Interviewer: The target is a RidA family protein from Pseudomonadota: MELISTQPRTMPPGPFSQAFRHGDIVYVAGQVAYDGETGKPVLGDIKAQTRQTLKNLKAVLEAAGSSLDKVLKLTCILPNFPQDYVGFNEAFKEFFPGPHFPARTSIQAGLLGGFVVEIEAIAVCERK

The starting antibody Fv is: VH: QVQLQQSGAELSKPGASVKMSCKASGYEFEYDATHWIKQRPGQGLEWIGYILLFMRSIEYNQNFKDKATLTADKSSSTAYMELSSLTSEDSAVYYCARGNRGLDYWGQGTTLTVSS VL: DIQLTQSPSSLAVSAGDNVTMSCKSSQSLPASSDGKYDLAWYQQKPGQSPKLLIYWSSKRHSGVPDRFTGSGSGTDFTLTISRVQVEDLAIYYCHQEEYPPTFGGGTKLEIK

Predicted starting complex, target first:
Amino acid sequence: MELISTQPRTMPPGPFSQAFRHGDIVYVAGQVAYDGETGKPVLGDIKAQTRQTLKNLKAVLEAAGSSLDKVLKLTCILPNFPQDYVGFNEAFKEFFPGPHFPARTSIQAGLLGGFVVEIEAIAVCERK
Amino acid sequence: QVQLQQSGAELSKPGASVKMSCKASGYEFEYDATHWIKQRPGQGLEWIGYILLFMRSIEYNQNFKDKATLTADKSSSTAYMELSSLTSEDSAVYYCARGNRGLDYWGQGTTLTVSS
Amino acid sequence: DIQLTQSPSSLAVSAGDNVTMSCKSSQSLPASSDGKYDLAWYQQKPGQSPKLLIYWSSKRHSGVPDRFTGSGSGTDFTLTISRVQVEDLAIYYCHQEEYPPTFGGGTKLEIK
Repeated sequence: MELISTQPRTMPPGPFSQAFRHGDIVYVAGQVAYDGETGKPVLGDIKAQTRQTLKNLKAVLEAAGSSLDKVLKLTCILPNFPQDYVGFNEAFKEFFPGPHFPARTSIQAGLLGGFVVEIEAIAVCERK
Repeated sequence: QVQLQQSGAELSKPGASVKMSCKASGYEFEYDATHWIKQRPGQGLEWIGYILLFMRSIEYNQNFKDKATLTADKSSSTAYMELSSLTSEDSAVYYCARGNRGLDYWGQGTTLTVSS
Repeated sequence: DIQLTQSPSSLAVSAGDNVTMSCKSSQSLPASSDGKYDLAWYQQKPGQSPKLLIYWSSKRHSGVPDRFTGSGSGTDFTLTISRVQVEDLAIYYCHQEEYPPTFGGGTKLEIK
């Protein structure tokens, strides 16, 4: 079992890891629109936050020897559901253009820090 | 200019409590963690914990969870640490530091002396 | 918890020498895809607060002279000071930020 990290980190500090890799599977913690370069949240609209969140997810996946096209499952949390769902999907497609989209669950739940989207992932990776 | 200004030296008796402060300026206090570090005379650095307001996160070294209490006030940009049930082992310099890319700015330290 | 062991515990050198000191972690630290580790180095001069020298294992903090170099990977990390100056007399600490954060025991550098 291998701990995965990025620098800058994609997440604020806390008692949680960015991701774990076990065998050929990586489990990525819920990413939010935290900008590791500035150390601050990106508190724009749903599209701005989705783009930052997916950039963070991409960085963690790549650190694990994976990529966005190797994602099997996503869980997406949107506090303003369904109001933000169209904008979320538009930004999402910029990062997941197809033809085969990952399995995805979207739910409504509250998030801290003014975030309007959080995305966790399970993906395949190269064994190391 | 980033600055952390700590409260003055403390002299206390065993069994008492003390609360010290760390006033931040020159940055957006709520977005960076404030860490607390203990250094006994002639000894190394020991991490106590941190507080991060925008995520409502307070974390402690297990060795200090029954000793230290961390709080902060956003409006005054001030972090606080209270040490309880003081013993001579608590005599040390206590630092606050901003956590961002490493602990990049440190306060000047608060010296605590616990004596009878 | 990840323990950091620094060696040597102390050393004395002449001004102008090059020095190397070690920080070994009890567990492999995770790396980003570009080989950066969440490990930092601090300098504490007598009577002063610690100051950040190096973060992300090898990146110098603003204002730190280029004679200070951080390197290493996995469990083995190194701080190198080229052409040591008299003002470099200090204790040097490594620090890792995986939860929970921990410090090494320090390496005391003295100038003859």

How does it sit?

Designer: All structures and binding effects here are computed rather than measured. Numbering runs sequentially along each chain; antibody residues carry VH or VL, and unlabelled residues are the target's.

VH Phe54 rests among Pro12, Tyr34, Pro41 and Phe115, while VH Tyr50, VH Leu52 and VL Tyr99 cover the loop from Pro13 to Pro15. The first VL loop follows Leu3 to Gln7, and acidic side chains meet Arg9 and Lys40.

Interviewer: What happens with the first step, VL Ser33→Thr/Glu98→Leu?

Designer: The serine grazes Glu62 and Ala63; the glutamate touches Leu3 and pairs with Arg9. Predicted binding is about level, so the starting design stays. Threonine settles against Ala63 and leucine keeps Leu3, but Arg9 loses its salt bridges to both VL Glu98 and VL Asp38. Added packing may offset that.

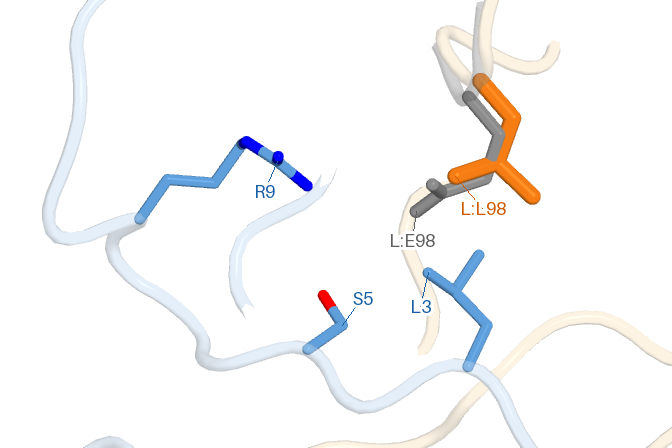
VL Glu98→Leu near Leu3, Ser5 and Arg9, with the old side chain gray, the new orange and target residues blue. Throughout, dashed lines are the polar contacts of just the one model drawn; the text follows the consensus of the predictions, so the two can differ.

Interviewer: And VH Ile58→Thr/VL Ala31→Gly?

Designer: The isoleucine has no lasting target contact, and the alanine brushes Ser5. This is a predicted gain, and becomes the best design so far. Neither new residue adds contacts, and VL Ser32 leaves Gln7, so contacts don't explain it. Glycine might relax the loop, but neither edit is tested alone.

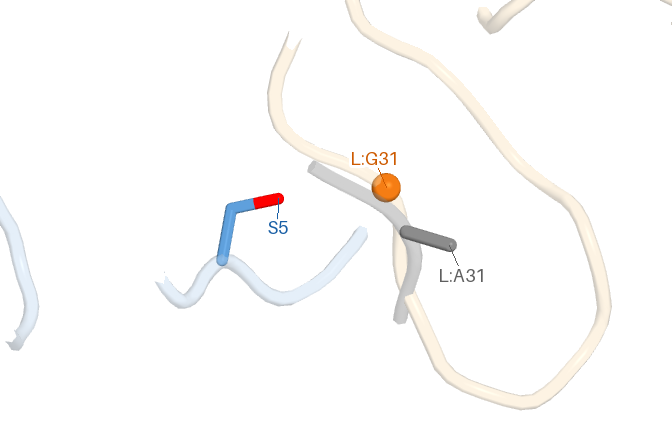
VL Ala31→Gly beside Ser5.

Interviewer: What about VL Asp38→Leu?

Designer: The aspartate forms a salt bridge with Arg9. The predicted effect is negative, and the edit is dropped. Leucine leans on Gln7, and VL Glu98 also loses Arg9. Since the first step tolerates losing both bridges, the cost may come from placing a hydrophobic group in polar surroundings.

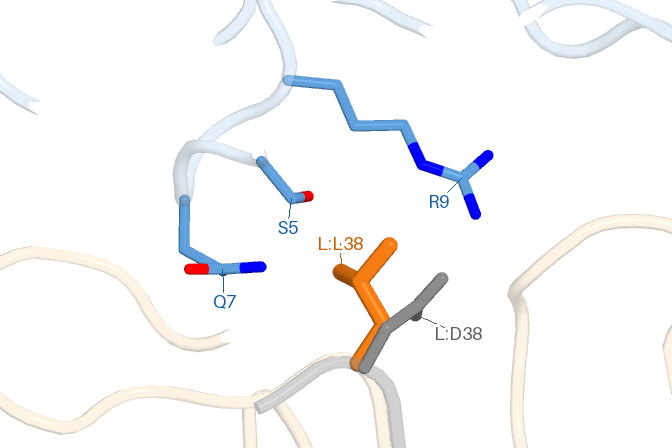
VL Asp38→Leu with Ser5, Gln7 and Arg9.

Interviewer: VH Ser57→Asn?

Designer: The serine doesn't consistently reach the target. The prediction hardly moves, so serine stays. Asparagine adds a hydrogen bond to the Pro13 backbone, which perhaps only replaces one to water.

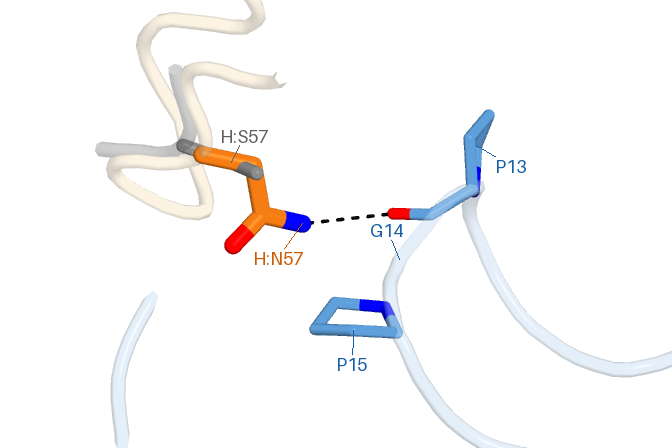
VH Ser57→Asn beside Pro13, Gly14 and Pro15.

Interviewer: How does VH Tyr31→His/VL Gly31→Arg fare?

Designer: The tyrosine lies against Lys40 and Pro41, and the glycine skims Ser5. The pair brings a large predicted loss and is discarded. The antibody can't be placed reliably, so its new contacts are unknown. Either the smaller ring or the bulky arginine could be responsible.

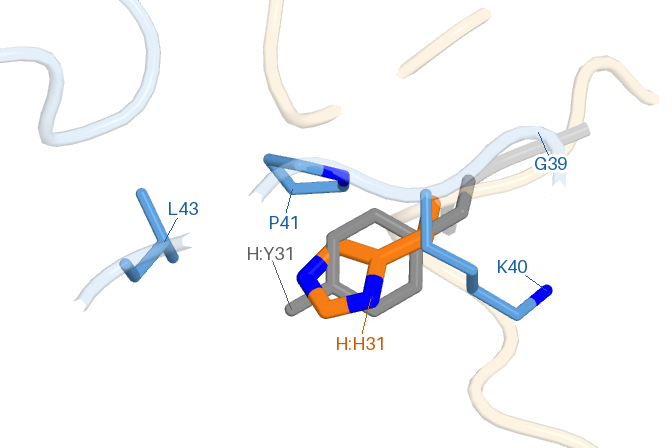
VH Tyr31→His near Lys40 and Pro41.

Interviewer: And VH Tyr31→Phe/Leu52→Met?

Designer: The tyrosine covers Lys40 and Pro41, the leucine Pro13. The predicted effect is strongly negative, and neither is kept. Phenylalanine preserves the ring's contacts, but methionine shifts to Pro12, VH Phe54 loses Tyr34, and VH Arg56 meets Leu112. That suggests a displaced second VH loop, though the missing hydroxyl may also matter.

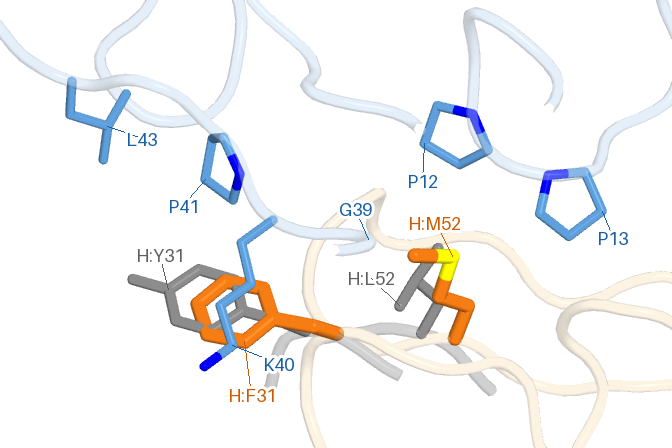
VH Tyr31→Phe/Leu52→Met with Pro12, Pro13, Lys40 and Pro41.

Interviewer: What does VL Pro30→Thr do?

Designer: The proline sits against Leu3 and Ser5. A large predicted loss follows, so proline stays. Threonine holds only Leu3, and VL Glu98 parts from Arg9, although VL Asp38 gains a hydrogen bond to Gln7. A branched, polar side chain may fit this spot poorly.

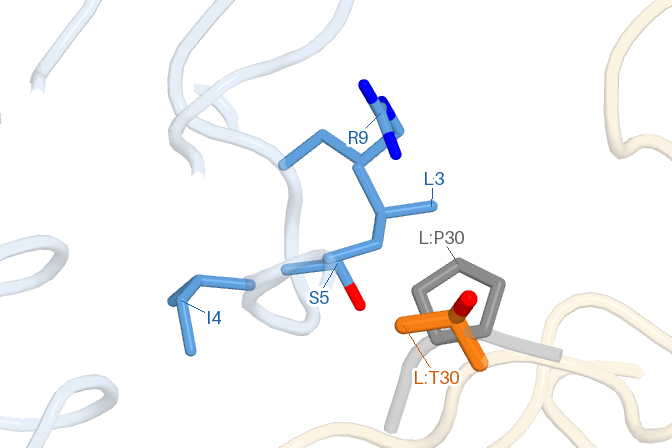
VL Pro30→Thr near Leu3, Ile4, Ser5 and Arg9.

Interviewer: What about VH Tyr31→Thr/VH Tyr50→Arg/VL Tyr99→Trp?

Designer: In order, these tyrosines contact Lys40 and Pro41, Pro13 and the Gly14 backbone, and Pro15. The predicted loss is large, and all three are restored. Threonine hydrogen-bonds to Lys40, arginine to the Pro13 backbone, and tryptophan spans Pro13 to Pro15. However, VH Phe54 and VH Met55 lose Pro12, and VH Leu52 moves there from Pro13. The new contacts probably cannot replace the original packing around those prolines.

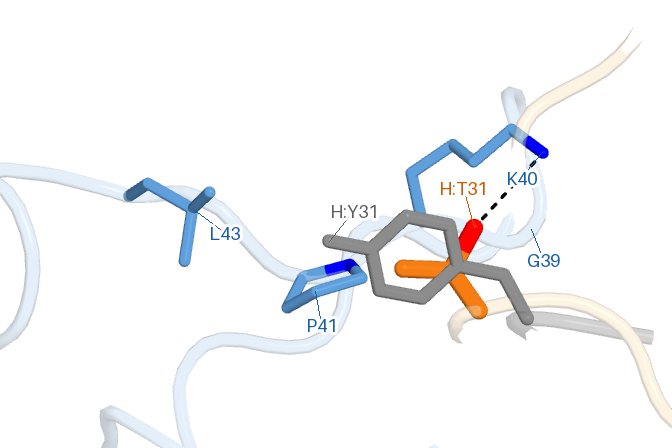
VH Tyr31→Thr beside Lys40 and Pro41.

Interviewer: And VL Pro30→Arg?

Designer: This again replaces the proline on Leu3 and Ser5. Its predicted effect is sharply negative, so it is dropped. Arginine keeps Leu3 but lies near Arg9. Despite some new contacts elsewhere, VH Tyr50 loses Pro13 and Gly14, and VH Arg101 loses its salt bridge to Glu37. Repulsion between the positive charges may shift the antibody.

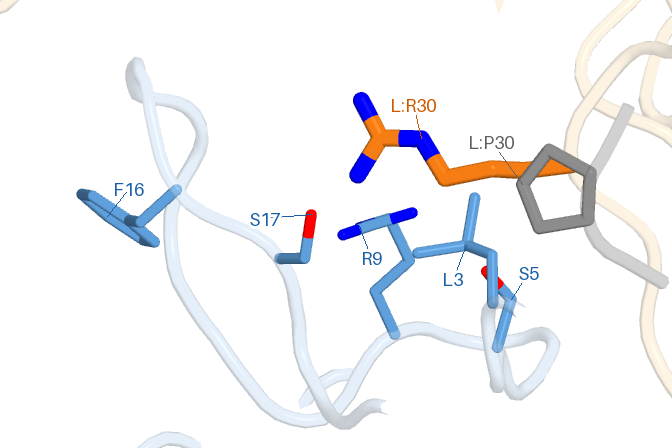
VL Pro30→Arg with Leu3, Ser5 and Arg9.

Interviewer: VH Leu52→Pro/VL Trp56→Gln?

Designer: The leucine touches Pro13; the tryptophan covers Gln7 and Pro8 and hydrogen-bonds to Gln7. A large predicted loss rules the pair out. No dependable binding arrangement emerges. Proline could distort the backbone and glutamine removes a broad aromatic surface, but their effects can't be separated.

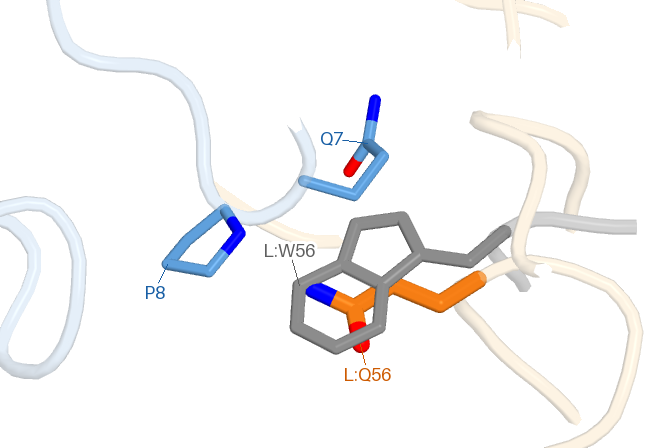
VL Trp56→Gln beside Gln7 and Pro8.

Interviewer: How about VH Tyr31→Phe/VL Pro30→Phe/VL Asp38→Gln?

Designer: The tyrosine meets Lys40 and Pro41, the proline Leu3 and Ser5, and the aspartate Arg9. Together the edits have a strongly negative predicted effect, and none is kept. The complex is too uncertain to read, though crowding near Leu3 and the lost charge are plausible causes.

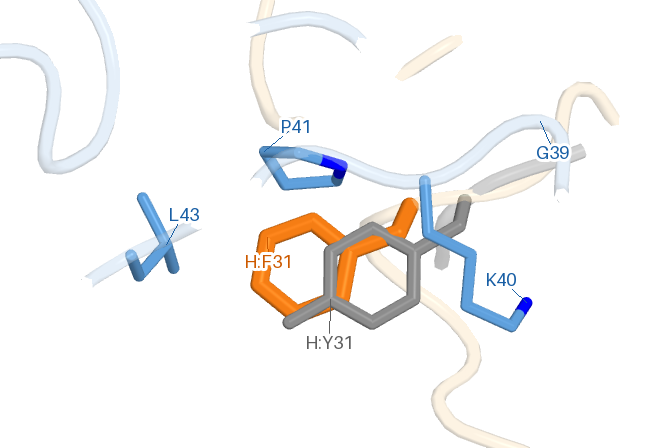
VH Tyr31→Phe near Lys40 and Pro41.

Interviewer: What happens with VL Tyr99→Pro?

Designer: The tyrosine rests on Pro15. Replacing it gives a predicted loss, so it stays. Proline only grazes Gly14. Aromatic rings stack well against prolines, and that pairing is probably what goes missing.

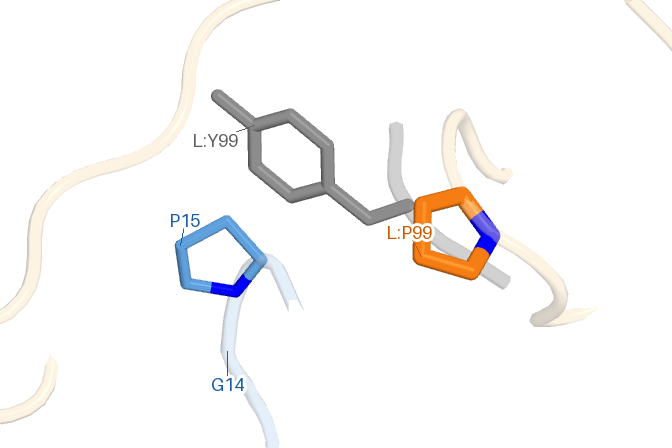
VL Tyr99→Pro with Gly14 and Pro15.

Interviewer: And VH Arg56→Glu/VH Ser57→Asn/VL Pro30→Ala?

Designer: The arginine brushes Leu112, the serine has no regular partner, and the proline touches Leu3 and Ser5. The predicted effect is roughly neutral, leaving the best design so far unchanged. Glutamate still brushes Leu112, asparagine bonds to the Pro13 backbone, alanine keeps only Leu3, and VL Glu98 loses Arg9. The edits could be individually mild or could cancel out.

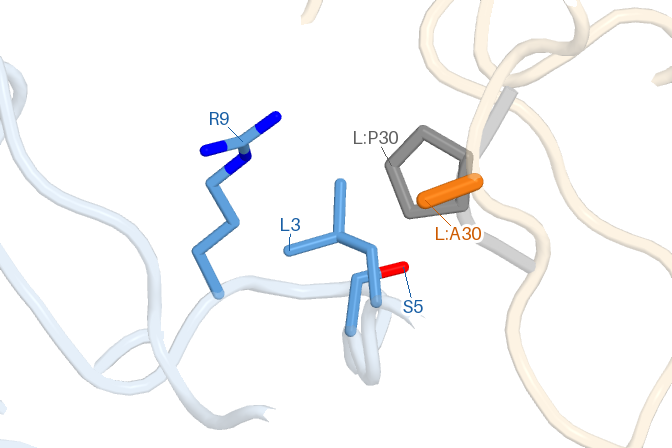
VL Pro30→Ala near Leu3, Ser5 and Arg9.

Interviewer: What about VH Glu28→Tyr/VH Phe54→Gln/VL Glu98→Ile?

Designer: VH Glu28 pairs with Lys40 and VL Glu98 with Arg9, also touching Leu3. The phenylalanine nestles among Pro12, Tyr34, Pro41 and Phe115. The result is a large predicted loss, and the set is discarded. No trustworthy placement remains. Polar glutamine in that hydrophobic cluster is a likely culprit, but it isn't tested alone.

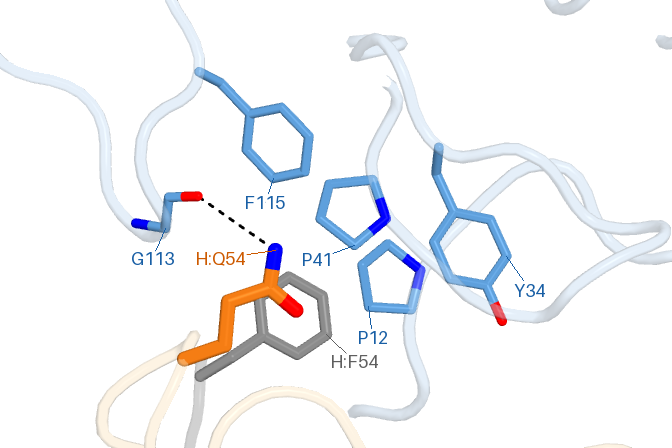
VH Phe54→Gln among Pro12, Tyr34, Pro41 and Phe115.

Interviewer: VL Glu97→Gly?

Designer: This glutamate has no stable contact with the target. The predicted effect is positive, and the edit joins the best design so far. Glycine just reaches Arg9, while neighbouring VL Glu98 gains a hydrogen bond to Ser5. Removing a side chain may give that neighbour room to settle.

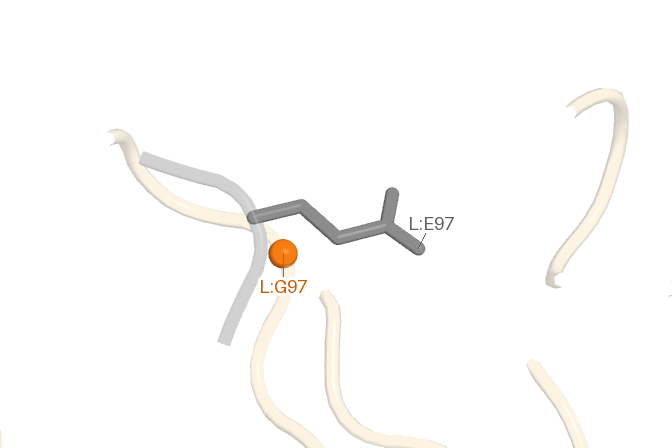
Close-up of VL Glu97→Gly.

Interviewer: How does VH Gly102→Ala/VL Pro30→Ala fare?

Designer: The glycine makes no persistent contact; the proline lies on Leu3 and Ser5. The predicted loss is large, so the pair is set aside. Each alanine mirrors its predecessor's contacts, but VL Glu98 loses its bonds to Ser5 and Arg9. That may contribute, although the Arg9 bridge is dispensable in some earlier steps.

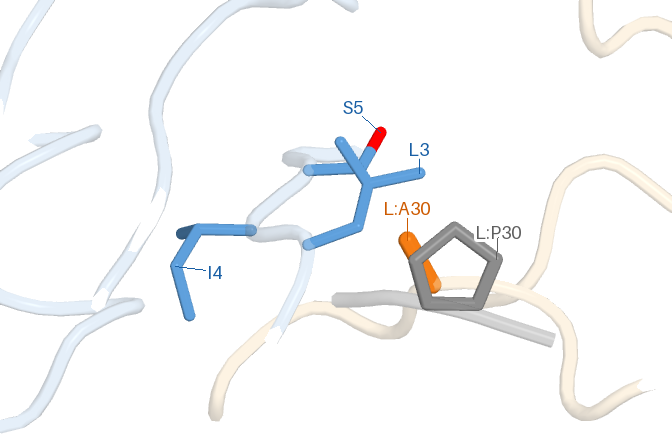
VL Pro30→Ala beside Leu3, Ile4 and Ser5.

Interviewer: And VH Arg56→Glu/VH Gly102→Ala/VL Pro30→Ala?

Designer: The arginine skims Leu112, the glycine has no regular partner, and the proline meets Leu3 and Ser5. This gives a predicted gain, and all three are carried forward. Glutamate still skims Leu112, VH Ala102 finds no partner, and VL Ala30 keeps only Leu3.

Elsewhere, VH Asn100 gains Pro13 packing and a hydrogen bond from its backbone to Arg9. VH Arg101 trades a hydrogen bond with Glu37 for one with Ser5, while VL Lys36 and VL Asp38 leave Gln7. Only VH Arg56→Glu separates this from the previous step, so it makes the difference in this background. Its own contacts don't explain why; the charge reversal may help the third VH loop engage indirectly.

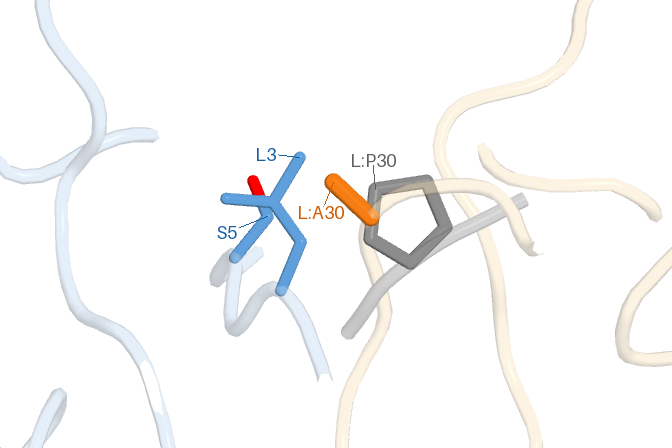
VL Pro30→Ala with Leu3 and Ser5.

Interviewer: Which design is best overall?

Designer: That one, with a large predicted gain over the start and a confidently modelled interface. It carries VH Arg56→Glu/Ile58→Thr/Gly102→Ala and VL Pro30→Ala/Ala31→Gly/Glu97→Gly: VH: QVQLQQSGAELSKPGASVKMSCKASGYEFEYDATHWIKQRPGQGLEWIGYILLFMESTEYNQNFKDKATLTADKSSSTAYMELSSLTSEDSAVYYCARGNRALDYWGQGTTLTVSS VL: DIQLTQSPSSLAVSAGDNVTMSCKSSQSLAGSSDGKYDLAWYQQKPGQSPKLLIYWSSKRHSGVPDRFTGSGSGTDFTLTISRVQVEDLAIYYCHQGEYPPTFGGGTKLEIK

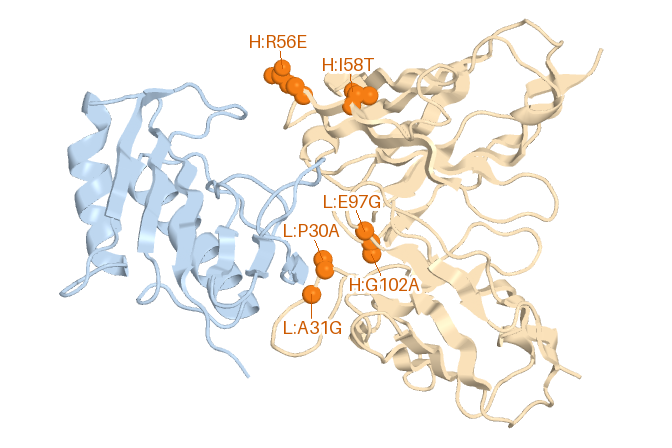
The final complex, with the target pale blue, the binder pale orange and side chains differing from the start as orange spheres.

Interviewer: What does this target want from a binder?

Designer: The predictions favor aromatic and hydrophobic side chains on its proline-rich loops: VH Phe54 in the cluster around Pro12 and Tyr34, VH Tyr50 and VH Leu52 on Pro13, VH Tyr31 on Pro41, and VL Tyr99 on Pro15. They also favor retaining VL Trp56 along Gln7, VL Asp38 opposite Arg9, and VH Glu28 opposite Lys40, though most of these positions are only tested in combination.

The predicted gains come from edits around that core: small residues at VL positions 31 and 97, and glutamate at VH 56 alongside alanines at VH 102 and VL 30. The predictions argue against threonine or arginine at VL 30, leucine at VL 38, and trading the packing on the target's prolines for extra hydrogen bonds.